# Designing a minibinder for a DUF5659 domain-containing protein

The target is a DUF5659 domain-containing protein from Candidatus Roizmanbacteria.

Target sequence: MENTYRTKDLASAAMLIVKGHPMLQMEREAEICFFIFSSEQECERLSDQFFFGEVLVNARDYYEAMNRLKNKIFSYISYGKSHENTHIKQ

Starting binder: SVIVPAPRLARIMIEFFEEEFGPEEAAEFPNGFRDTEETVRALDRLFDALGPDGPDRFVRFVARELQ

In silico complex, binder last:
């Protein structure tokens, strides 16, 4: 039984954050970024309900969650680039 | 407060960026956000350009779209 939930869907990741599930980490596989959350069963349930339109979120909270998620992704990419791509200086 | 099903809201956010910045700028939002670097750079530019009024402008846009 697994403790973490993985998703590549940015829209549902932002929804999970609004519902109080902070992102633990990110993983990149074959140029796809995956977002990792704890509480596997609850996050899976919410994500299933999300695709059926059953998860309601406050619009302002969602905007702010997306901005926070963007900032975390940006930090992840910037840190990885400075350590993995030495010929790219940004 | 404006409360919306999350998939609808994600779509409205793309439409908001189209209205605010035009279709060329909004077209940098790839379906499924596959290239995280490219998507994040686009999001960063758009959120930065909206500034501190961004959340209020988005909420007003959402309310308008639901009427």
């Amino acid at each position: 039984m697994e403790n973490t939930y993985r998703t590549k869907d940015l829209a549902s990741a932002a929804m999970l954050i609004v519902k109080g599930h902070p992102m633990l980490q990110m993983e990149r596989e074959a140029e796809i970024c995956f977002f990792i959350f704890s509480s596997e069963q609850e996050c899976e349930r919410l994500s299933d309900q999300f695709f059926f339109g059953e998860v309601l979120v406050n619009a302002r909270d969602y905007y702010e969650a997306m901005n926070r998620l963007k900032n975390k992704i940006f930090s992840y990419i910037s840190y990885g680039k400075s350590h993995e791509n030495t010929h790219i200086k940004q | 407060s404006v409360i919306v099903p999350a998939p609808r809201l994600a779509r409205i956010m793309i439409e908001f960026f189209e209205e605010e910045f035009g279709p060329e700028e909004a077209a940098e939002f790839p379906n499924g956000f596959r290239d995280t670097e490219e998507t994040v750079r686009a999001l960063d530019r758009l959120f930065d350009a909206l500034g501190p009024d961004g959340p209020d402008r988005f909420v007003r846009f959402v309310a308008r779209e639901l009427q």

Every structure and outcome here is a computer prediction, not a laboratory measurement.

## Mutant 1: Met13→Leu and Glu28→Pro

In the binder's first helix, Met13 rests against the target's Tyr63 and Met66; Glu28, in its second, has no lasting target contact. With these edits, predicted affinity rises.

Leu13 keeps both partners, and Pro28 stays off the interface. Leucine may fill the patch with less flexibility than methionine, but neither edit is tested alone. This mutant becomes the working design.

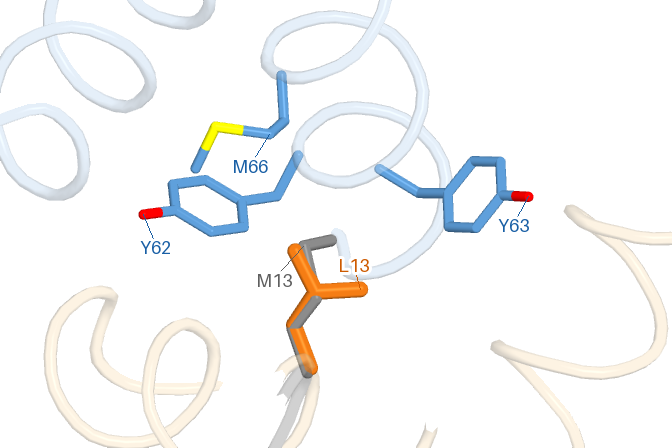
Met13→Leu beside target Tyr62, Tyr63 and Met66, with the old side chain gray, the new one orange and target residues blue. The close-ups each come from a single predicted structure, whose polar contacts are dashed; a bond that most other predictions lack is treated as absent in the text.

## Mutant 2: Val40→Ile

Val40, in the binder's third helix, touches the target's Lys70, Ile73 and Phe74. The Val40→Ile variant is predicted to bind about as well as the working design.

Isoleucine also reaches target Leu10. The site apparently accepts an extra carbon without rewarding it, so valine stays.

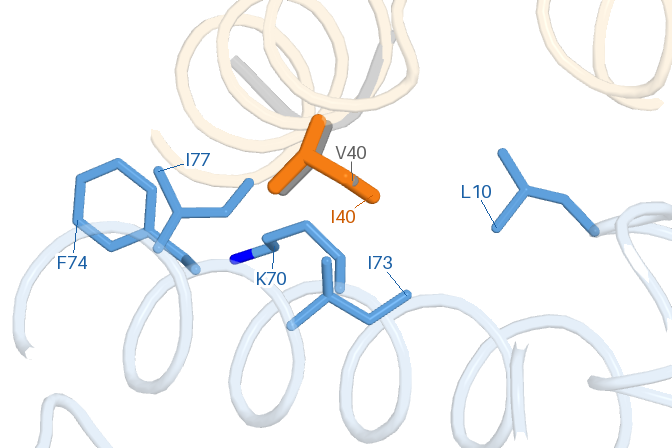
Val40→Ile among target Leu10, Lys70, Ile73, Phe74 and Ile77.

## Mutant 3: Pro55→Arg

Pro55, in the binder's fourth helix, lies against target Tyr63. With arginine here, predicted binding stays put.

Arg55 forms a salt bridge with target Glu64 but also approaches the positive target Arg60. Attraction and repulsion may cancel, and proline is kept.

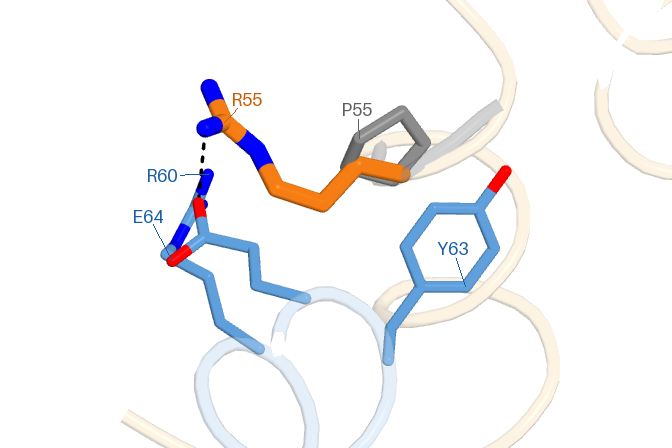
Pro55→Arg near target Arg60, Tyr63 and Glu64.

## Mutant 4: Arg34→Asp and Asp44→Glu

The binder's loop residue Arg34 grazes target Glu31, while Asp44, in the third helix, forms a salt bridge with target Lys70. In the prediction, this pair underperforms the working design.

Asp34 only brushes target Leu10. Glu44 meets target Phe74 and loses the bridge, a plausible cost: keeping a charge does not guarantee keeping its partner. Both edits are dropped.

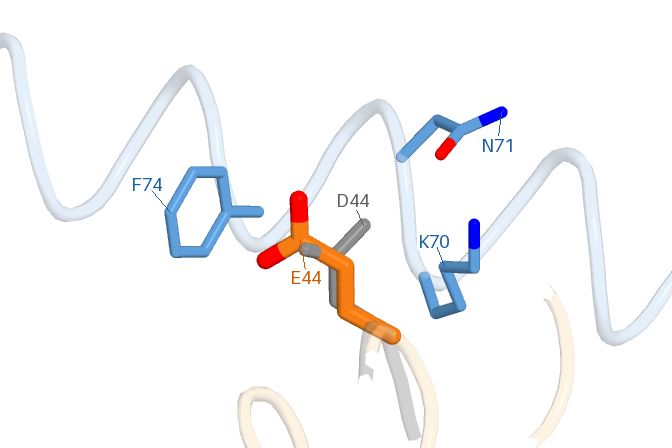
Asp44→Glu near target Lys70, Asn71 and Phe74.

## Mutant 5: Leu9→Trp and Phe58→Met

Leu9, in the binder's first helix, contacts target Ala59 and Tyr62; Phe58, in its fourth, contacts target Ala59 and Tyr63. The computed result is much weaker binding.

No reliable bound arrangement emerges, so new contacts cannot be read. Tryptophan may crowd the site, or the missing phenylalanine ring may undermine it. Neither edit is kept.

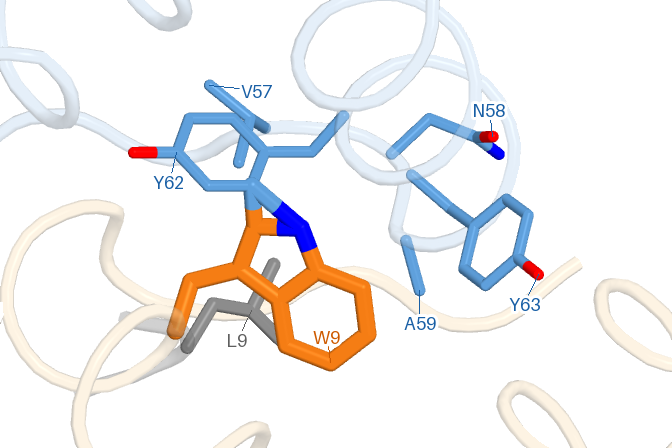
Leu9→Trp with target Val57, Asn58, Ala59, Tyr62 and Tyr63.

## Mutant 6: Phe47→Tyr

Phe47, in the binder's third helix, lies against target Tyr63, Met66, Asn67 and Lys70. The Phe47→Tyr variant is expected to bind better.

The ring still meets the first three, and its new hydroxyl hydrogen-bonds to the backbone of target Tyr63. Adding a polar anchor while retaining aromatic packing likely explains the gain. Tyr47 joins the working design.

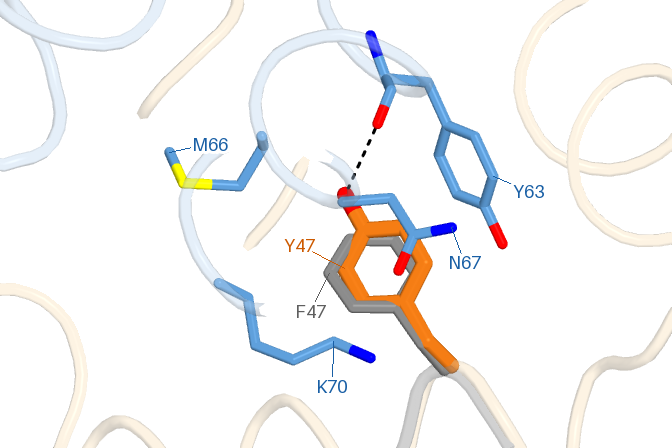
Phe47→Tyr beside target Tyr63, Met66, Asn67 and Lys70.

## Mutant 7: Leu9→Trp and Tyr47→Thr

Binder Leu9 now touches target Val57, Ala59 and Tyr62, while binder Tyr47 supplies its ring and hydrogen bond. With both replaced, predicted affinity falls sharply.

Trp9 reaches target Phe50, but nearby binder Ala6 loses target Met15 and Val57, suggesting crowding. Thr47 hydrogen-bonds to target Asn67 and Lys70 but gives up the ring's packing. Either edit could be responsible, and both are discarded.

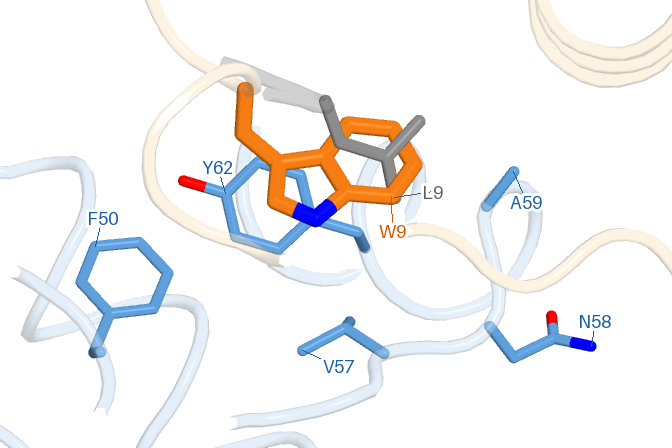
Leu9→Trp with target Phe50, Val57, Asn58, Ala59 and Tyr62.

## Mutant 8: Leu46→Phe

Leu46, in the binder's third helix, makes no persistent contact with the target. The Leu46→Phe variant is modelled to bind about equally well.

Phenylalanine finds no partner on the target either, so its larger surface presumably adds nothing. Leucine remains.

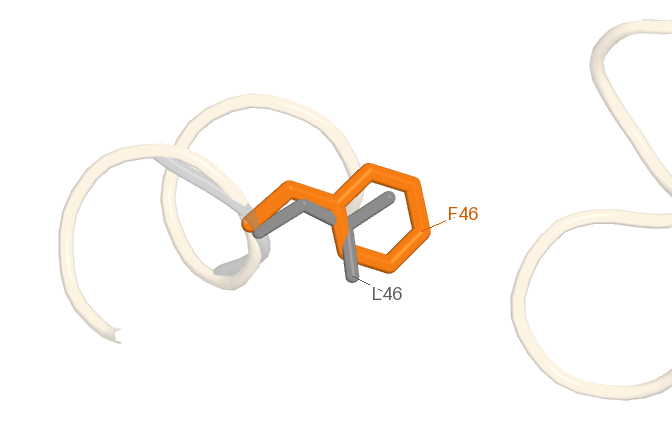
Leu46→Phe, with no target residue close enough to draw.

## Mutant 9: Pro5→Met and Leu9→Met

Pro5, in the binder's strand, touches target Leu56, and binder Leu9 touches target Val57, Ala59 and Tyr62. With two methionines, predicted binding is essentially unchanged.

Met5 extends to target Gly53 and Glu54, while Met9 retains leucine's partners. These flexible chains seem to fit without offering an advantage, and the working design stands.

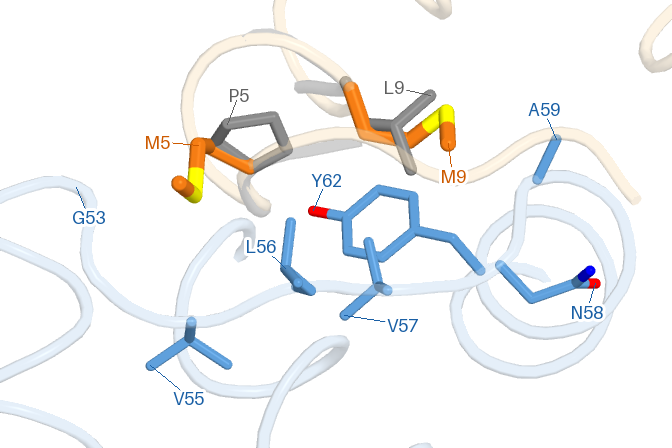
Pro5→Met and Leu9→Met near target Gly53, Leu56, Val57, Ala59 and Tyr62.

## Mutant 10: Leu43→Gln

Leu43, in the binder's third helix, nestles against target Met66 and Lys70. The glutamine mutant falls far behind the working design in predicted binding.

Gln43 keeps only Lys70, and binder Tyr47 also loses target Met66. A polar amide probably disrupts this hydrophobic cluster. Because the edit stands alone, it is good evidence for keeping leucine.

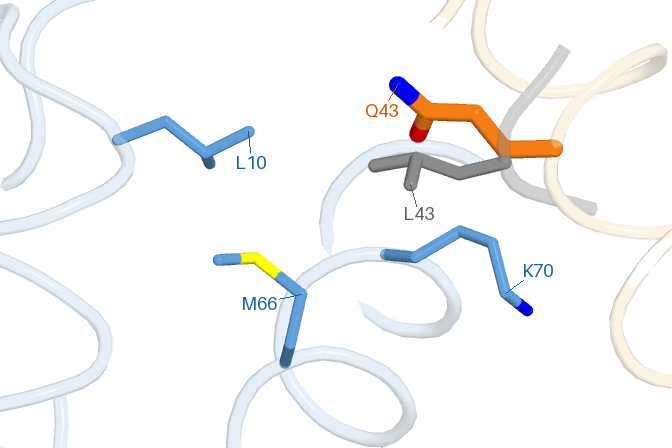
Leu43→Gln near target Leu10, Met66 and Lys70.

## Mutant 11: Leu9→Ile and Asp35→Ala

Binder Leu9 meets target Val57, Ala59 and Tyr62; Asp35, in a binder loop, has no regular partner on the target. Weaker binding is computed for this pair.

Ile9 keeps the same neighbors. Ala35 forms backbone hydrogen bonds with target Lys8 and Cys33, while binder Leu13 loses target Met66 and binder Thr36 loses target Cys33. The loop's gains may come at a cost elsewhere, though the cause is unclear. Neither edit is retained.

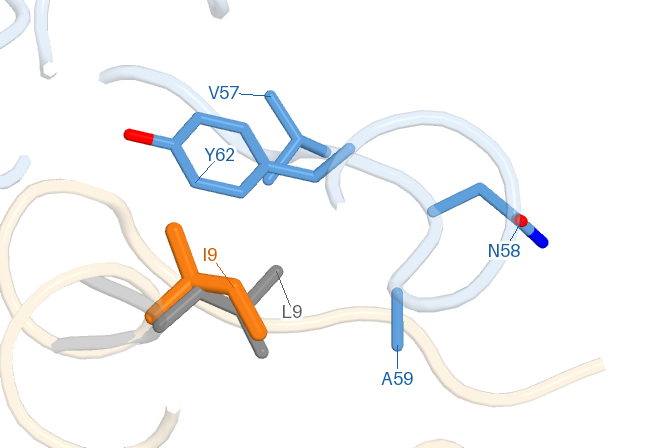
Leu9→Ile beside target Val57, Asn58, Ala59 and Tyr62.

## Mutant 12: Leu9→Asn and Leu13→Gln

These first-helix binder leucines cover target Val57, Ala59 and Tyr62 (Leu9) and Tyr63 and Met66 (Leu13). The variant is expected to bind much worse.

Asn9 loses Val57, and Gln13 loses Met66. Amides are likely poor partners for this largely nonpolar surface, although their separate costs are unknown. Both leucines stay.

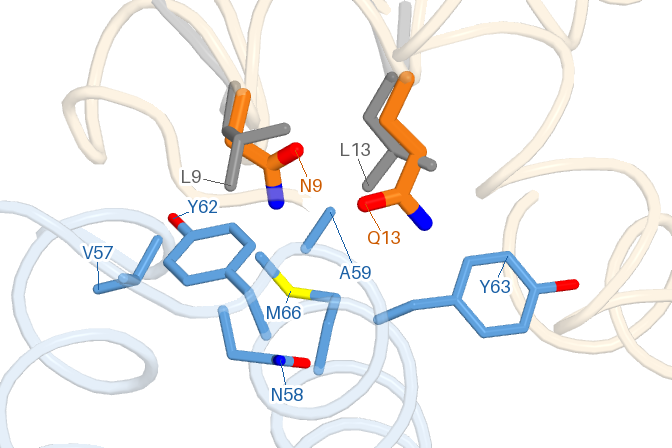
Leu9→Asn and Leu13→Gln facing target Val57, Ala59, Tyr62, Tyr63 and Met66.

## Mutant 13: Tyr47→Ile and Pro55→Glu

Binder Tyr47 hydrogen-bonds to target Tyr63 and also contacts Met66 and Asn67; binder Pro55 touches target Arg60 and Tyr63. These edits lower the predicted affinity.

Ile47 retains only Asn67. Glu55 pairs with target Arg60 but sits near the like-charged target Glu64, mirroring arginine's conflict in mutant 3. Losing tyrosine's ring and hydrogen bond seems the likelier cost. The pair is set aside.

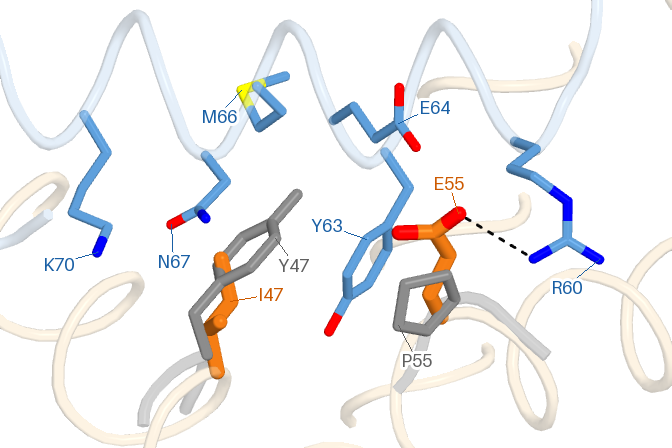
Tyr47→Ile and Pro55→Glu near target Arg60, Tyr63, Glu64, Met66 and Asn67.

## Mutant 14: Val4→Phe and Leu50→Phe

Val4, in the binder's strand, hydrogen-bonds backbone to backbone with target Val57; Leu50, in its third helix, leans on target Tyr63. This variant is predicted to bind far worse.

Phe4 preserves the backbone bond, while the binder's new Phe50 only skims Tyr63. These changes hardly explain so large a drop, though the rings might strain the binder's own packing. Neither is adopted.

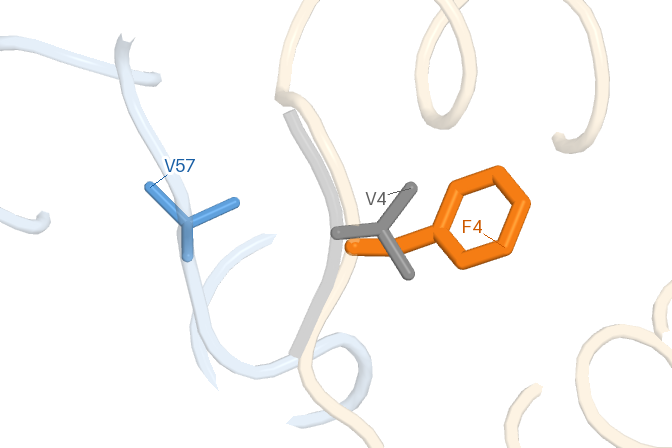
Val4→Phe beside target Val57.

## Mutant 15: Phe33→His and Tyr47→Trp

The binder's loop residue Phe33 touches target Leu10, and binder Tyr47 is anchored to the backbone of target Tyr63. With these edits, predicted binding drops steeply.

His33 loses consistent target contact. Trp47 hydrogen-bonds to Tyr63 and touches target Met66, Asn67 and Lys70. The lost loop contact or the larger ring could be the cost, and both edits are dropped.

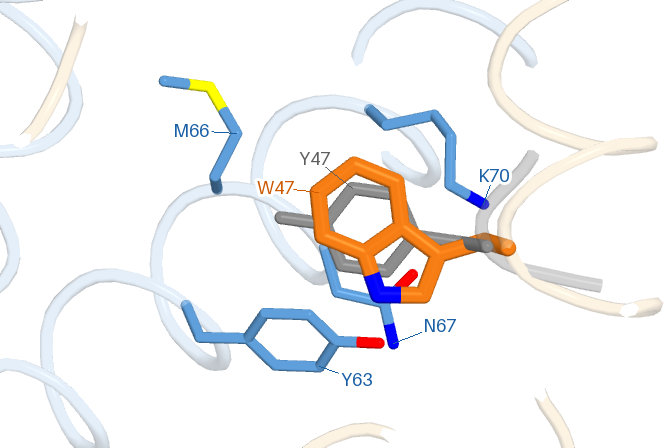
Tyr47→Trp against target Tyr63, Met66, Asn67 and Lys70.

## Mutant 16: Ala6→Phe

Ala6, in the binder's first helix, tucks against target Met15, Phe50 and Val57, and its backbone hydrogen-bonds to target Val55. The phenylalanine mutant trails the working design in predicted binding.

Phe6 adds target Ala11 and Tyr62, but binder Ala10 loses that tyrosine and binder Phe33 loses target Leu10. The ring may wedge neighboring parts of the interface apart, so alanine stays.

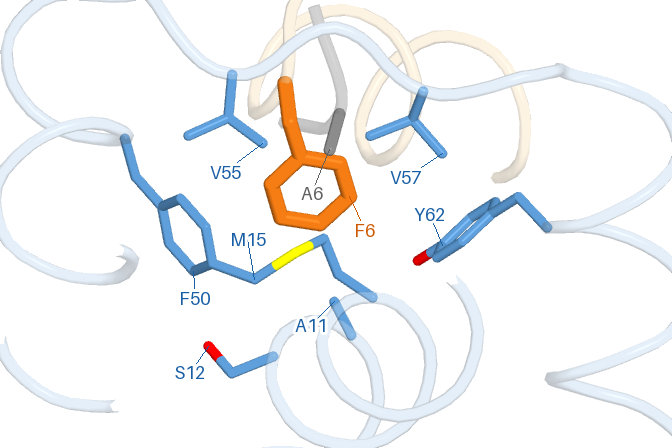
Ala6→Phe among target Ala11, Met15, Phe50, Val55, Val57 and Tyr62.

## Mutant 17: Ala6→Arg and Phe33→Leu

Binder Ala6 occupies the nonpolar site at target Met15, Phe50 and Val57, while binder Phe33 contacts target Leu10. The calculation gives weaker binding.

Arg6 merely grazes target Gly53, and Leu33 brushes target Lys8 and Ile32. Binder Val2 and Val4 lose their backbone bonds to the target. A long, charged residue at position 6 plausibly displaces the strand, though Leu33 may contribute. Neither edit is kept.

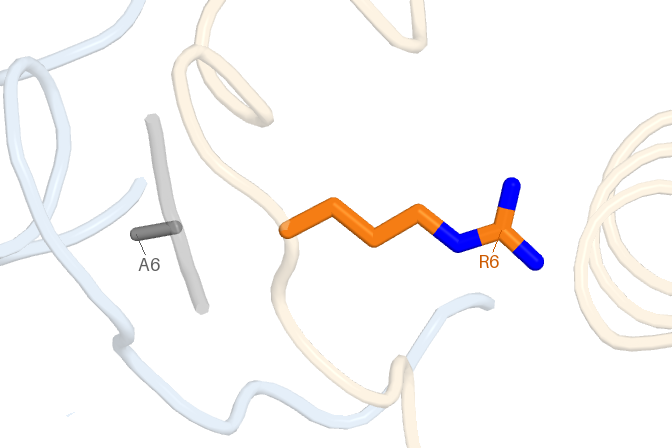
Ala6→Arg, with the old binder laid onto the new pose and no target residue close enough to draw.

## Mutant 18: Ala10→Lys and Asp44→Glu

Ala10, in the binder's first helix, touches target Tyr62, and binder Asp44 pairs with target Lys70. The variant is expected to bind much worse.

Lys10 trades Tyr62 for target Ala11 and a salt bridge with target Asp9. Glu44 again loses the Lys70 bridge. The new charge pair apparently cannot offset the disruption, and both edits are discarded.

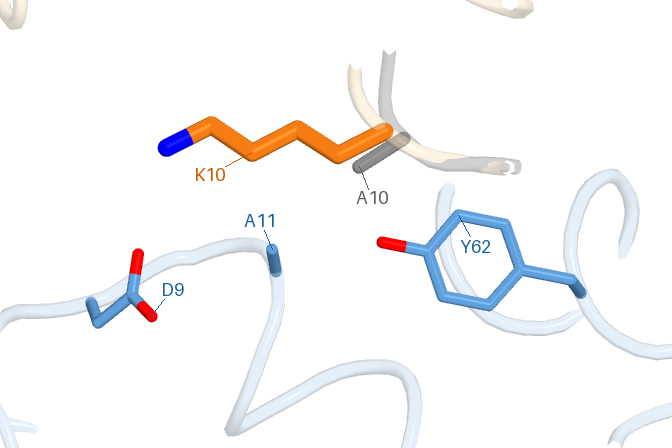
Ala10→Lys near target Asp9, Ala11 and Tyr62.

## Mutant 19: Leu9→Ala and Pro30→Ala

Binder Leu9 contacts target Val57, Ala59 and Tyr62; Pro30, in the binder's second helix, has no sustained target contact. With two alanines, predicted affinity rises.

Ala9 touches only Tyr62, Ala30 stays off the interface, and binder Phe33 gains target Ala11. A smaller residue 9 may let the binder settle, or removing proline may relax the helix and following loop. The contacts do not decide between these, and both edits are carried forward.

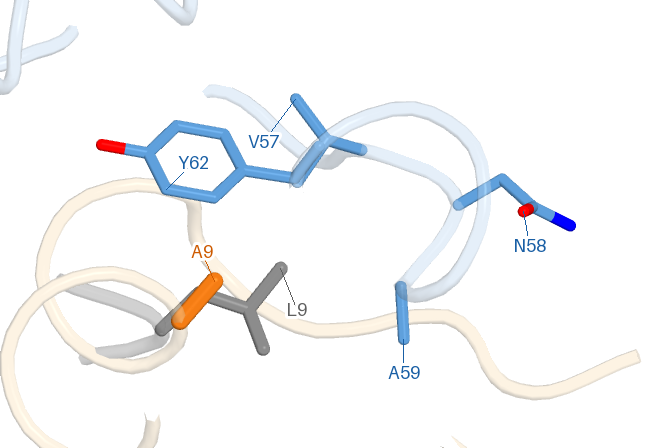
Leu9→Ala beside target Val57, Asn58, Ala59 and Tyr62.

## What the predictions favor

Mutant 19 is the best design overall, combining Leu9→Ala, Met13→Leu, Glu28→Pro, Pro30→Ala and Phe47→Tyr. Its interface is modelled with confidence, and its predicted binding is far better than that of the starting binder.

Final binder: SVIVPAPRAARILIEFFEEEFGPEEAAPFANGFRDTEETVRALDRLYDALGPDGPDRFVRFVARELQ

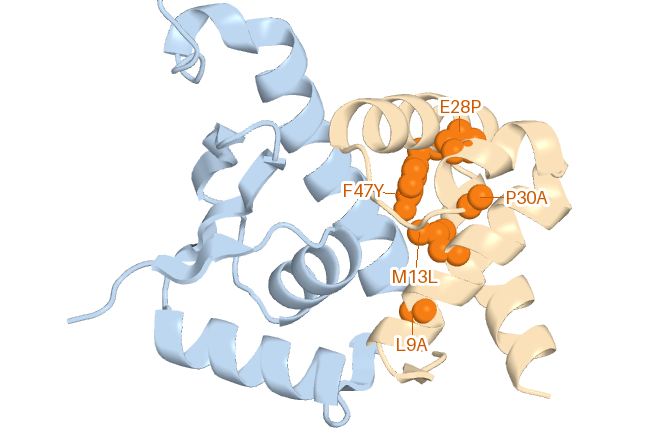
The final complex, with the target pale blue, the binder pale orange and side chains that differ from the start as orange spheres.

The predictions favor backbone pairing of binder Val2, Val4 and Ala6 with target Ala59, Val57 and Val55, respectively. Alanine suits binder position 6, and the best design also has it at 9 and 10, facing target Tyr62, although neither of those positions is tested alone.

Around target Tyr63 and Met66, they favor nonpolar packing from binder Leu13, Leu43, Leu50 and Phe58, with Tyr47 providing both a ring and a hydrogen bond. The clearest single-edit evidence supports Leu43 and Tyr47. Valine or isoleucine serves at binder position 40, against target Ile73 and Phe74, while binder Phe33 covers target Leu10. In the final model, binder Glu37, Asp44 and Asp56 form salt bridges with target Arg28, Lys70 and Arg60, respectively.

The predictions argue against bulky residues at binder positions 6 and 9, amides in the hydrophobic patches, and lengthening binder Asp44, though much of that evidence comes from paired edits. Extra contacts are a poor guide if they displace existing ones or bring like charges together.